# Fitting an antibody to an arginine-rich face of TusA

This site on the sulfurtransferase TusA, from Pseudomonadota, poses a mixed chemical problem. A helix crowded with arginines runs into a small nonpolar patch of alanine, methionine and proline, with polar strand residues nearby. An antibody Fv has to accommodate long, flexible, positively charged side chains, which are costly to strip of water, while also fitting the uncharged surface next door. All effects on binding here are a model's predictions, untested by any assay.

Target sequence: MTDTPLPVPAGDIAVADTWDAGDMGCGALVSRLRRRLRAMPGQVLYMVTRDAGAPEDIPAWCRMTRNELLRYDAQAHGFWIRSRLDW

Starting Fv: VH: EVQLVQSGAEVKKPGESLKISCKGSGYTSTSARLAWVRQMPGKGLEWMGMIYLSSGITRYSPSFQGQVTISADKSITTAYLQWSSLKASDTAMYYCARIEDPEEDYFEYWGQGTLVTVSS VL: DIVMTQTPLSSPVTLGQPASISCRSSQSLVDDDGEIFLSWLQQRPGQPPRLLIYKGSDRASGVPDRFSGSGAGTDFTLKISRVEAEDVGVYYCMQVRHAPYTFGGGTKVEIK

Backbone model:
Amino acid sequence: MTDTPLPVPAGDIAVADTWDAGDMGCGALVSRLRRRLRAMPGQVLYMVTRDAGAPEDIPAWCRMTRNELLRYDAQAHGFWIRSRLDW
Amino acid sequence: EVQLVQSGAEVKKPGESLKISCKGSGYTSTSARLAWVRQMPGKGLEWMGMIYLSSGITRYSPSFQGQVTISADKSITTAYLQWSSLKASDTAMYYCARIEDPEEDYFEYWGQGTLVTVSS
Amino acid sequence: DIVMTQTPLSSPVTLGQPASISCRSSQSLVDDDGEIFLSWLQQRPGQPPRLLIYKGSDRASGVPDRFSGSGAGTDFTLKISRVEAEDVGVYYCMQVRHAPYTFGGGTKVEIK
């Protein structure tokens, strides 16, 4: 079963895949994010999440895990994350 | 039903090039990961490397880095394993294996194998 | 590289009796989320490998319930509760936590 693609706000970042994480809590959110990023090294995932902690938690998680947060769009609730190469 | 079908057996001489294939059917995702695995005669399994089909990014085991090339043609879901100059020590059975689900990390699907024989 | 050590190398078993195969890894195969990155493969004579167990204990589709996997951390076990003739072959553990992915040396199960 494949995810339904999300509309990506216009921009100059090439996106390899999209994911609507809904409003799942931080623990489940980052667990699934890790698994998805392992499948796409070096590529950019556009993730939407309505978890209220995400604007603070996702940047910290990316830094801790050595993945790169390229952009955050507060209106879209969207995060552009480049997966690290060395999984 | 997902199936992986590999190209037929090959008999080659040292110094010759070779490209073998693994064609997938019964699935629609280009986000899969496909690995090549070597089994030398009478020996165990060795992971050679993997290609992420959506991006074309490859990862090689250090033992195989620079020795082979893994590639794919995403439009027909075929992956390839390629040598520029075969050695007798390349004689082995070669399997492809595939992870279909982007959130999983197990090789659920395996090809039937391609026997490569390299002799002078 | 994560080294995978399997024992025994050979397991001759009377038909209908249990078999137990051990796999030890040089590093933990469990991540911070508790996910287990250990698979078991079966290779029958003359056949390609087949996924038997994933995530340490989950049976792949079509695998009989006489096969069970257990373990965590660095120590894993595959058990066959009652060996049948079709279970003859070589069994491999495989880690997929950190590239390069690696296999155990294999355990040959045979009927004595």

Residues are numbered sequentially along each chain, not by an antibody convention. Each round modifies the working design, the best variant so far, and is judged against it. Mutations are carried forward only where stated.

## Round 1: heavy-chain 52

Leucine goes in place of heavy-chain Tyr52, a CDR-H2 residue resting on the target's Ala39 and Pro41. The modelled interface improves, and the mutation is kept.

Leucine lies against target Met40. Heavy-chain Ser31 gains a hydrogen bond to target Asp17, and heavy-chain Glu104 a salt bridge to target Arg35. At target Gln43, packing by heavy-chain Ile57 replaces a hydrogen bond from heavy-chain Ser54. The benefit may come from this wider rearrangement more than from leucine itself.

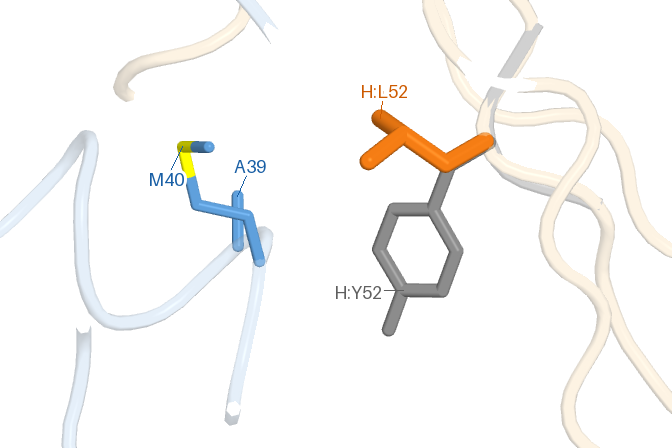
Leucine in place of heavy-chain Tyr52 near target Ala39 and Met40, with the old binder laid onto the new pose (old side chain gray, new orange, target blue). Each close-up shows one of several predicted models, with close polar atoms joined by dashes; a bond that most other predictions lack is treated as absent in the text.

## Round 2: heavy-chain 31

Threonine goes in place of heavy-chain Ser31, which hydrogen-bonds from CDR-H1 to target Asp3 and Asp17. This is computed to be strongly unfavorable, and the complex can no longer be modelled reliably. The hydroxyl is conserved, so the added methyl group may fit poorly in this particular pose.

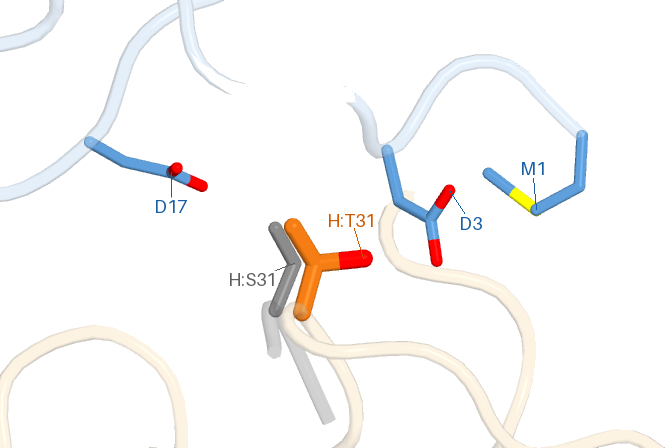
Threonine in place of heavy-chain Ser31, with target Met1, Asp3 and Asp17.

## Round 3: heavy-chain 27 and 52, light-chain 35

This variant has isoleucine in place of heavy-chain Tyr27, threonine in place of heavy-chain Leu52 and aspartate in place of light-chain Glu35. The old residues contact target Met1, Met40 and Arg35, respectively. The modelled interface deteriorates.

Isoleucine finds no stable partner, and threonine only grazes target Ala39 and Gln43. Aspartate keeps the salt bridge to target Arg35, though heavy-chain Glu104 loses its own. Lost packing against the methionines is a plausible cause, but no mutation is isolated.

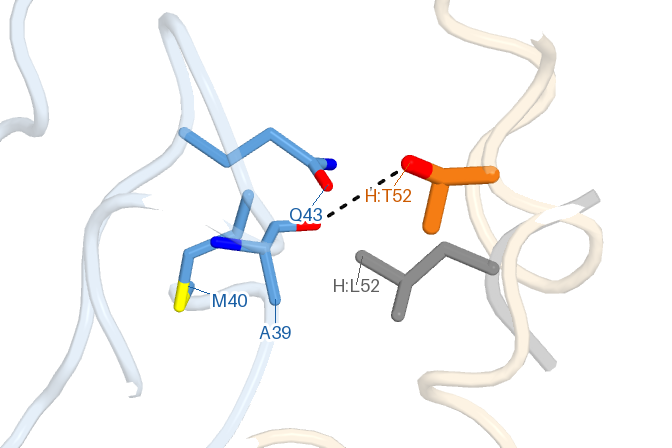
Threonine in place of heavy-chain Leu52, with target Ala39, Met40 and Gln43.

## Round 4: light-chain 99

Arginine goes in place of light-chain Ala99, a CDR-L3 residue without a consistent target contact. The change is expected to reduce affinity sharply, and no dependable pose emerges. A long cation may be hard to accommodate as the Fv currently sits, though no contact establishes that.

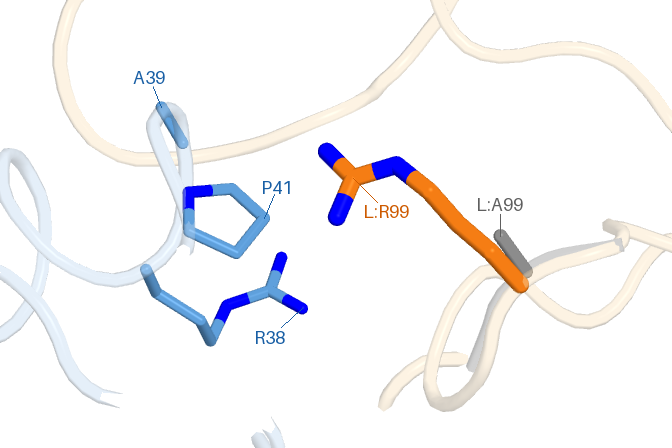
Arginine in place of light-chain Ala99, laid onto the earlier pose near target Arg38, Ala39 and Pro41.

## Round 5: heavy-chain 52

Lysine goes in place of heavy-chain Leu52, which leans on target Met40. The modelled interface deteriorates badly, leaving the Fv's placement uncertain. Putting a charge against this nonpolar patch probably carries a desolvation cost that nothing repays.

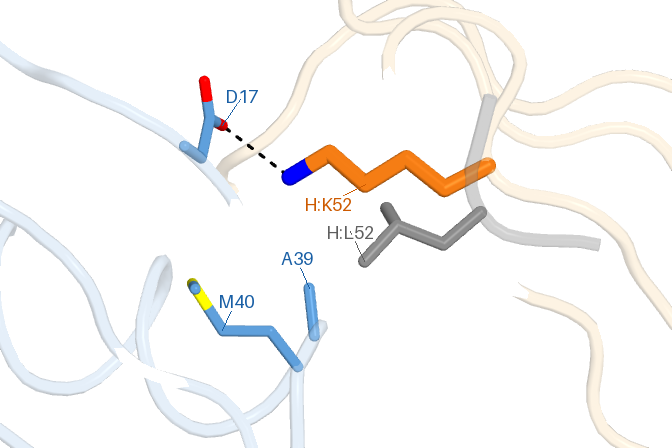
Lysine in place of heavy-chain Leu52, with target Asp17, Ala39 and Met40.

## Round 6: light-chain 97

Phenylalanine goes in place of light-chain Arg97, whose backbone hydrogen-bonds to target Arg38. Predicted affinity is essentially unchanged, and arginine stays. The bond survives, as suits a main-chain interaction, while new packing of light-chain His98 against target Trp87 brings no evident advantage.

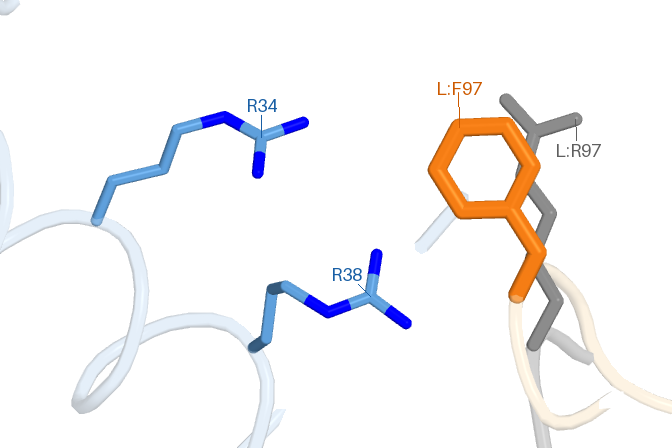
Phenylalanine in place of light-chain Arg97, with target Arg34 and Arg38.

## Round 7: light-chain 55

Glutamate goes in place of light-chain Lys55, which holds a positive charge in CDR-L2 close to target Arg35. The reversal is computed to be favorable and joins the working design. Glutamate makes no persistent contact in this model, so the likely gain is relief of repulsion, perhaps with longer-range attraction to the helix.

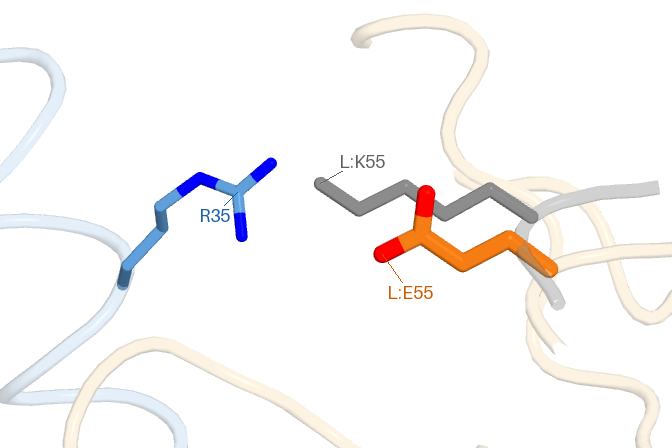
Glutamate in place of light-chain Lys55, with target Arg35.

## Round 8: heavy-chain 33

Glutamate goes in place of heavy-chain Arg33, which lies against target Ala39. A large loss of affinity is expected, and the model settles on no trustworthy pose. Arginine may supply packing that glutamate cannot, so a basic target does not necessarily welcome acids everywhere.

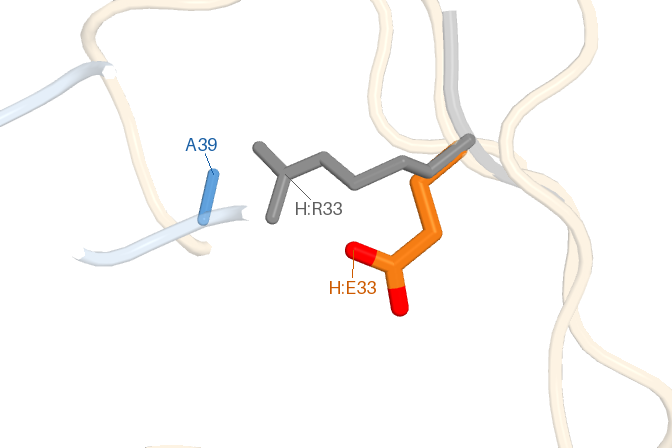
Glutamate in place of heavy-chain Arg33, laid onto the earlier pose beside target Ala39.

## Round 9: heavy-chain 31 and 52, light-chain 99

Here we have threonine in place of heavy-chain Ser31, tyrosine in place of heavy-chain Leu52 and arginine in place of light-chain Ala99. The serine hydrogen-bonds to target Asp17, the leucine now only brushes target Ala16, and the alanine has no regular partner. The modelled interface improves greatly, and all three are carried forward.

The pose shifts. Threonine packs against target Asp17 and Met40, tyrosine covers target Ala39 and Pro41, and arginine hydrogen-bonds to the backbone of target Trp87. Heavy-chain Ser54 and Ser55 move from target Ala16 to Gln43, and heavy-chain Ile57 from target Gln43 to Pro41.

Each of these residues fared worse individually in earlier backgrounds. They probably depend on one another through the shifted pose, and none can take sole credit.

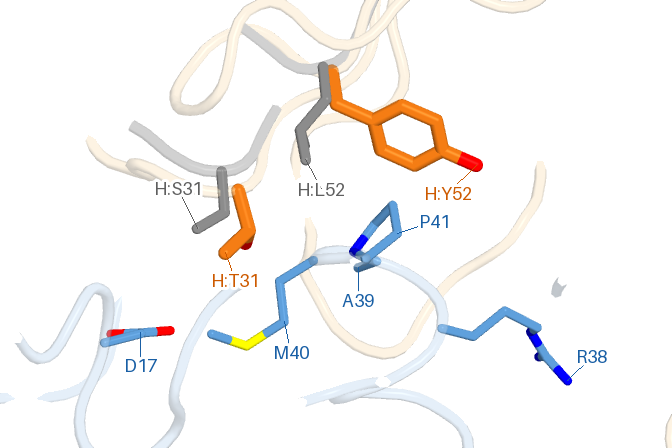
Tyrosine and threonine in place of heavy-chain Leu52 and Ser31, with the old binder laid onto the new pose near target Asp17, Ala39, Met40 and Pro41.

## Round 10: light-chain 37

Tyrosine goes in place of light-chain Phe37, whose ring lies against target Arg38. The change is computed to be neutral, so phenylalanine remains.

Tyrosine keeps the packing and adds a hydrogen bond to that arginine. Losses elsewhere may offset it: heavy-chain Thr31 leaves target Asp17, and target Arg35 loses both its backbone hydrogen bond from heavy-chain Glu103 and the salt bridge that light-chain Glu55 now makes in the working design.

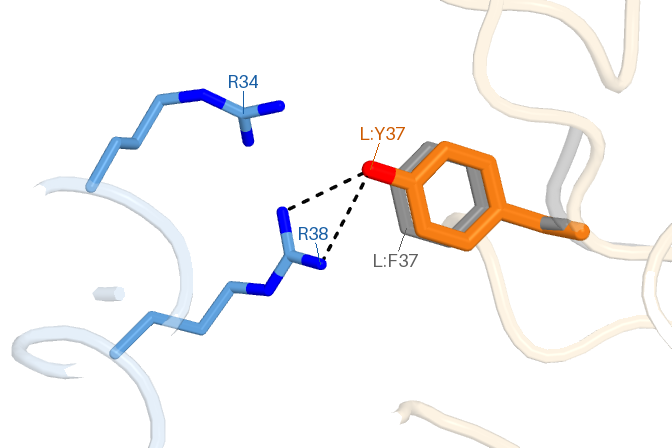
Tyrosine in place of light-chain Phe37, with target Arg34 and Arg38.

## Round 11: heavy-chain 28 and 59, light-chain 31

The mutations are asparagine in place of heavy-chain Thr28, tyrosine in place of heavy-chain Arg59 and tryptophan in place of light-chain Asp31. On the target, the old residues respectively graze Met1, hydrogen-bond to the Leu85 backbone and pair with Arg34. The combination is expected to reduce affinity.

Asparagine makes no lasting contact, tyrosine keeps the hydrogen bond, and tryptophan packs against target Arg34 and Trp87. Heavy-chain Asp105 gains a salt bridge to target Arg34, but light-chain Glu35 loses its bridge to target Arg38, and some heavy-chain packing disappears. Trading charge for bulk may contribute, though the causes cannot be separated.

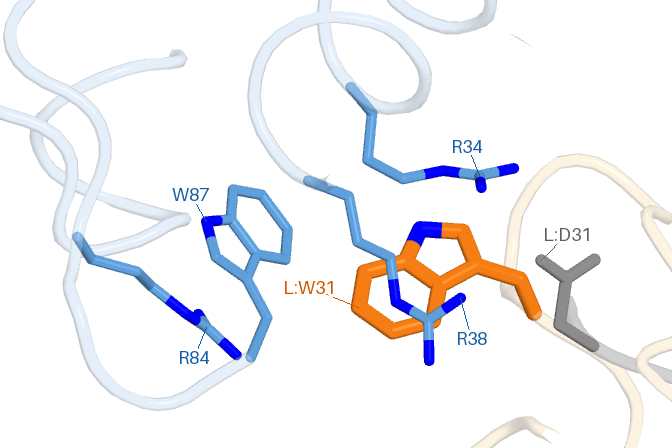
Tryptophan in place of light-chain Asp31, with target Arg34, Arg38, Arg84 and Trp87.

## Round 12: heavy-chain 31 and 103, light-chain 35

This round puts serine in place of heavy-chain Thr31, aspartate in place of heavy-chain Glu103 and serine in place of light-chain Glu35. On the target, the first packs against Asp17 and Met40, the second sits among Arg32, Arg35 and Arg36, and the third pairs with Arg35 and Arg38. The modelled interface deteriorates markedly.

The heavy-chain serine only skims the target, and aspartate keeps the salt bridges but packs less. The light-chain serine offers just a hydrogen bond to target Arg35. Every side chain is smaller, and each could contribute to the loss.

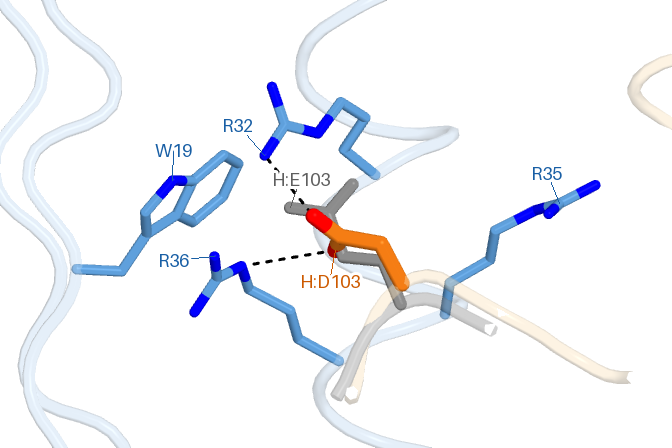
Aspartate in place of heavy-chain Glu103, with target Trp19, Arg32, Arg35 and Arg36.

## Round 13: heavy-chain 54, 57 and 103

The heavy chain receives asparagine in place of Ser54, valine in place of Ile57 and valine in place of Glu103. The originals engage the target's Gln43, Pro41 and arginine cluster, respectively. The set is computed to be highly unfavorable, with no credible pose to inspect. Removing the carboxylate is a natural suspect, but the CDR-H2 mutations may matter too.

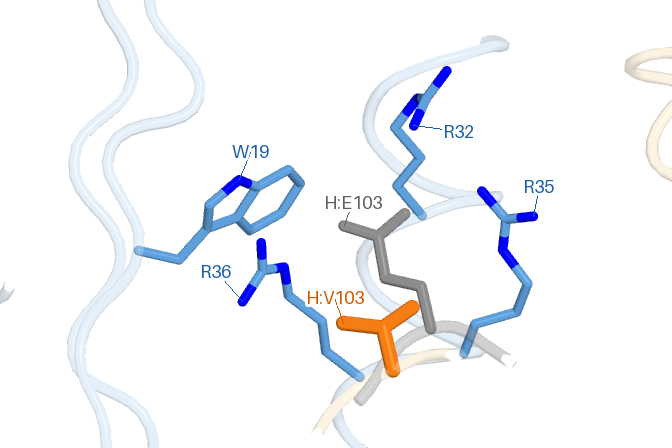
Valine in place of heavy-chain Glu103, with target Trp19, Arg32, Arg35 and Arg36.

## Round 14: heavy-chain 52

Leucine again goes in place of heavy-chain Tyr52, which covers target Ala39 and Pro41. It is expected to reduce affinity substantially.

Leucine retains only the contact with target Pro41, and heavy-chain Ile57 loses its hold on that proline. The same mutation was favorable in round 1, so its value depends on context. With heavy-chain Thr31 and light-chain Arg99 present, the pose seems to need the broad aromatic ring.

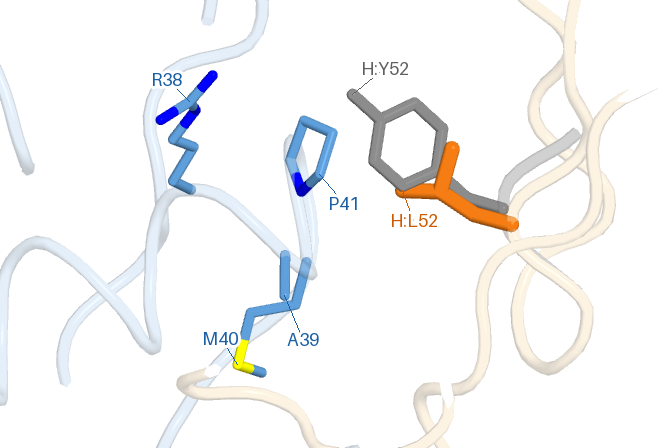
Leucine in place of heavy-chain Tyr52, with target Arg38, Ala39, Met40 and Pro41.

## Round 15: heavy-chain 103

Aspartate alone goes in place of heavy-chain Glu103. This CDR-H3 glutamate forms salt bridges with target Arg32 and Arg36, makes a backbone hydrogen bond to target Arg35, and packs against each. The modelled interface deteriorates severely.

The polar interactions persist, but packing against target Arg32 and Arg35 is lost. Charge appears insufficient here, and glutamate's extra methylene probably lets it nestle among the arginines.

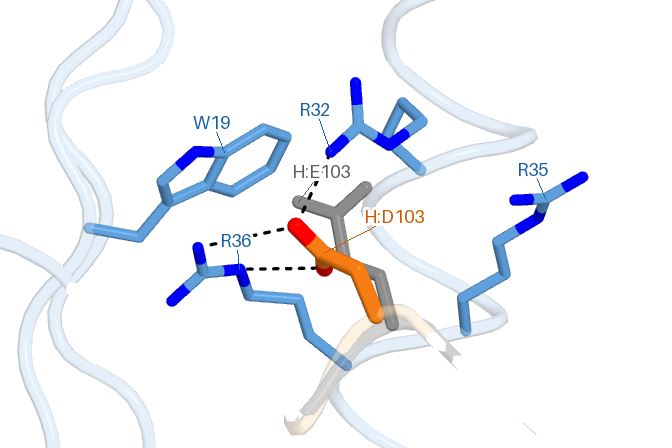
Aspartate in place of heavy-chain Glu103, beside target Trp19, Arg32, Arg35 and Arg36.

## Round 16: heavy-chain 52 and 100, light-chain 55

This variant carries leucine in place of heavy-chain Tyr52, aspartate in place of heavy-chain Glu100 and lysine in place of light-chain Glu55. On the target, the old residues respectively cover Ala39 and Pro41, brush Met1 and pair with Arg35. The result is computed to be unfavorable.

Leucine meets target Met40 and Pro41, aspartate grazes target Met1 and Thr2, and lysine forfeits the salt bridge. Heavy-chain Glu103 gains a bridge to target Arg35, which may compensate, but the contacts do not clearly explain why the penalty is milder than for leucine alone.

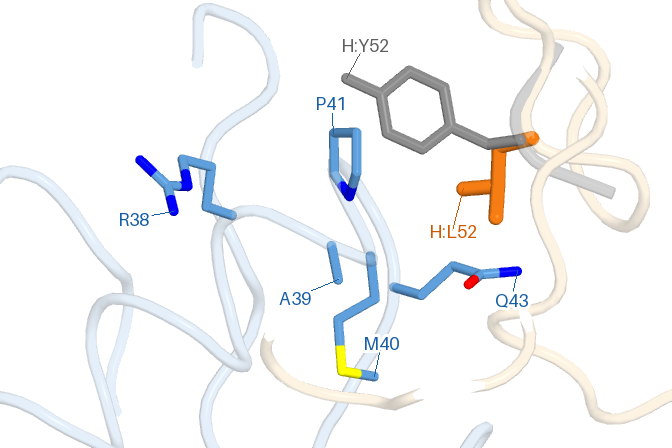
Leucine in place of heavy-chain Tyr52, with target Ala39, Met40, Pro41 and Gln43.

## Round 17: heavy-chain 103

Glutamine goes in place of heavy-chain Glu103, the acid amid target Arg32, Arg35 and Arg36. Predicted affinity falls steeply. Glutamine preserves the backbone hydrogen bond and packs against target Arg32 and Arg36, but cannot form salt bridges. Together with the aspartate result, this suggests that both charge and length are needed.

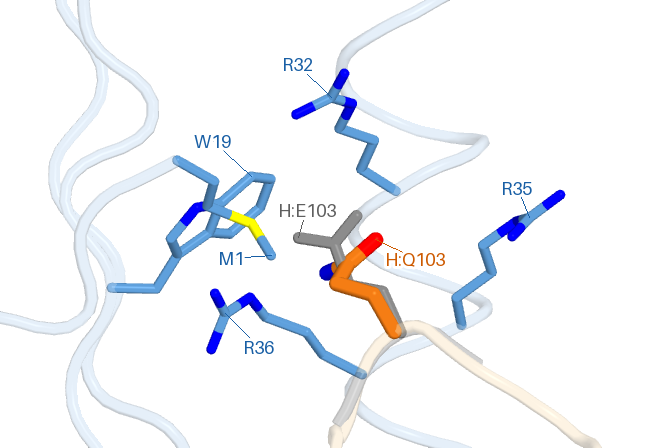
Glutamine in place of heavy-chain Glu103, with target Arg32, Arg35 and Arg36.

## Round 18: light-chain 33

Tryptophan goes in place of light-chain Asp33, a salt-bridge partner of target Arg34. The modelled interface is about as good as before, and aspartate stays. The indole packs against that arginine, and the trade may be tolerable because light-chain Asp31 still supplies a countercharge.

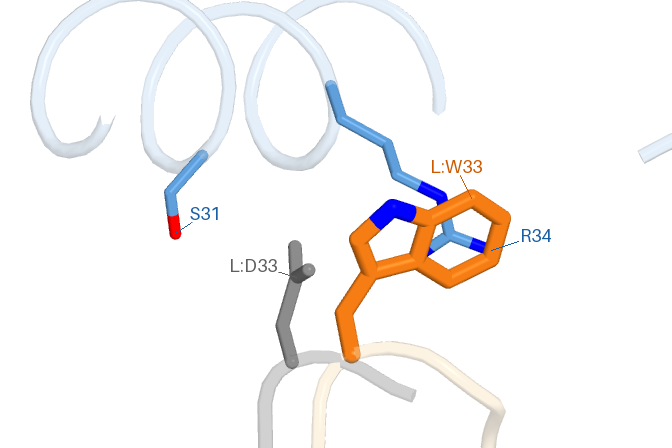
Tryptophan in place of light-chain Asp33, with target Ser31 and Arg34.

## What this target wants

The best design comes from round 9 and is computed to be far more favorable than the start, with a confidently modelled interface. It differs from the start by heavy-chain Thr31, light-chain Glu55 and light-chain Arg99.

Final Fv: VH: EVQLVQSGAEVKKPGESLKISCKGSGYTSTTARLAWVRQMPGKGLEWMGMIYLSSGITRYSPSFQGQVTISADKSITTAYLQWSSLKASDTAMYYCARIEDPEEDYFEYWGQGTLVTVSS VL: DIVMTQTPLSSPVTLGQPASISCRSSQSLVDDDGEIFLSWLQQRPGQPPRLLIYEGSDRASGVPDRFSGSGAGTDFTLKISRVEAEDVGVYYCMQVRHRPYTFGGGTKVEIK

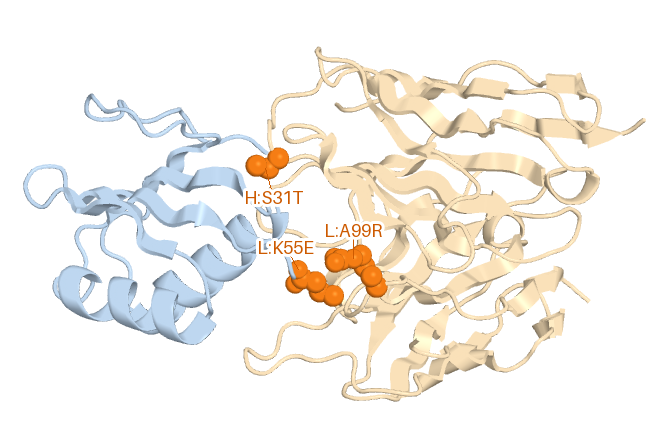
The final complex, with TusA pale blue, the Fv pale orange and side chains that differ from the start as orange spheres.

The predictions favor well-placed acids along the target's helix. The clearest requirement is glutamate at heavy-chain 103, facing target Arg32, Arg35 and Arg36. Light-chain Asp31, Glu35 and Glu55 and heavy-chain Asp105 extend the charge pairing across target Arg34, Arg35 and Arg38. Light-chain 37 accepts either phenylalanine or tyrosine, and light-chain 33 and 97 tolerate the aromatics tried.

Beyond the helix, the models prefer heavy-chain Tyr52 over target Ala39 and Pro41, heavy-chain Thr31 against target Asp17 and Met40, and light-chain Arg99 reaching the backbone of target Trp87, provided they come as a set. They disfavor lysine at light-chain 55 or heavy-chain 52, glutamate in place of heavy-chain Arg33, and a shorter or uncharged side chain at heavy-chain 103.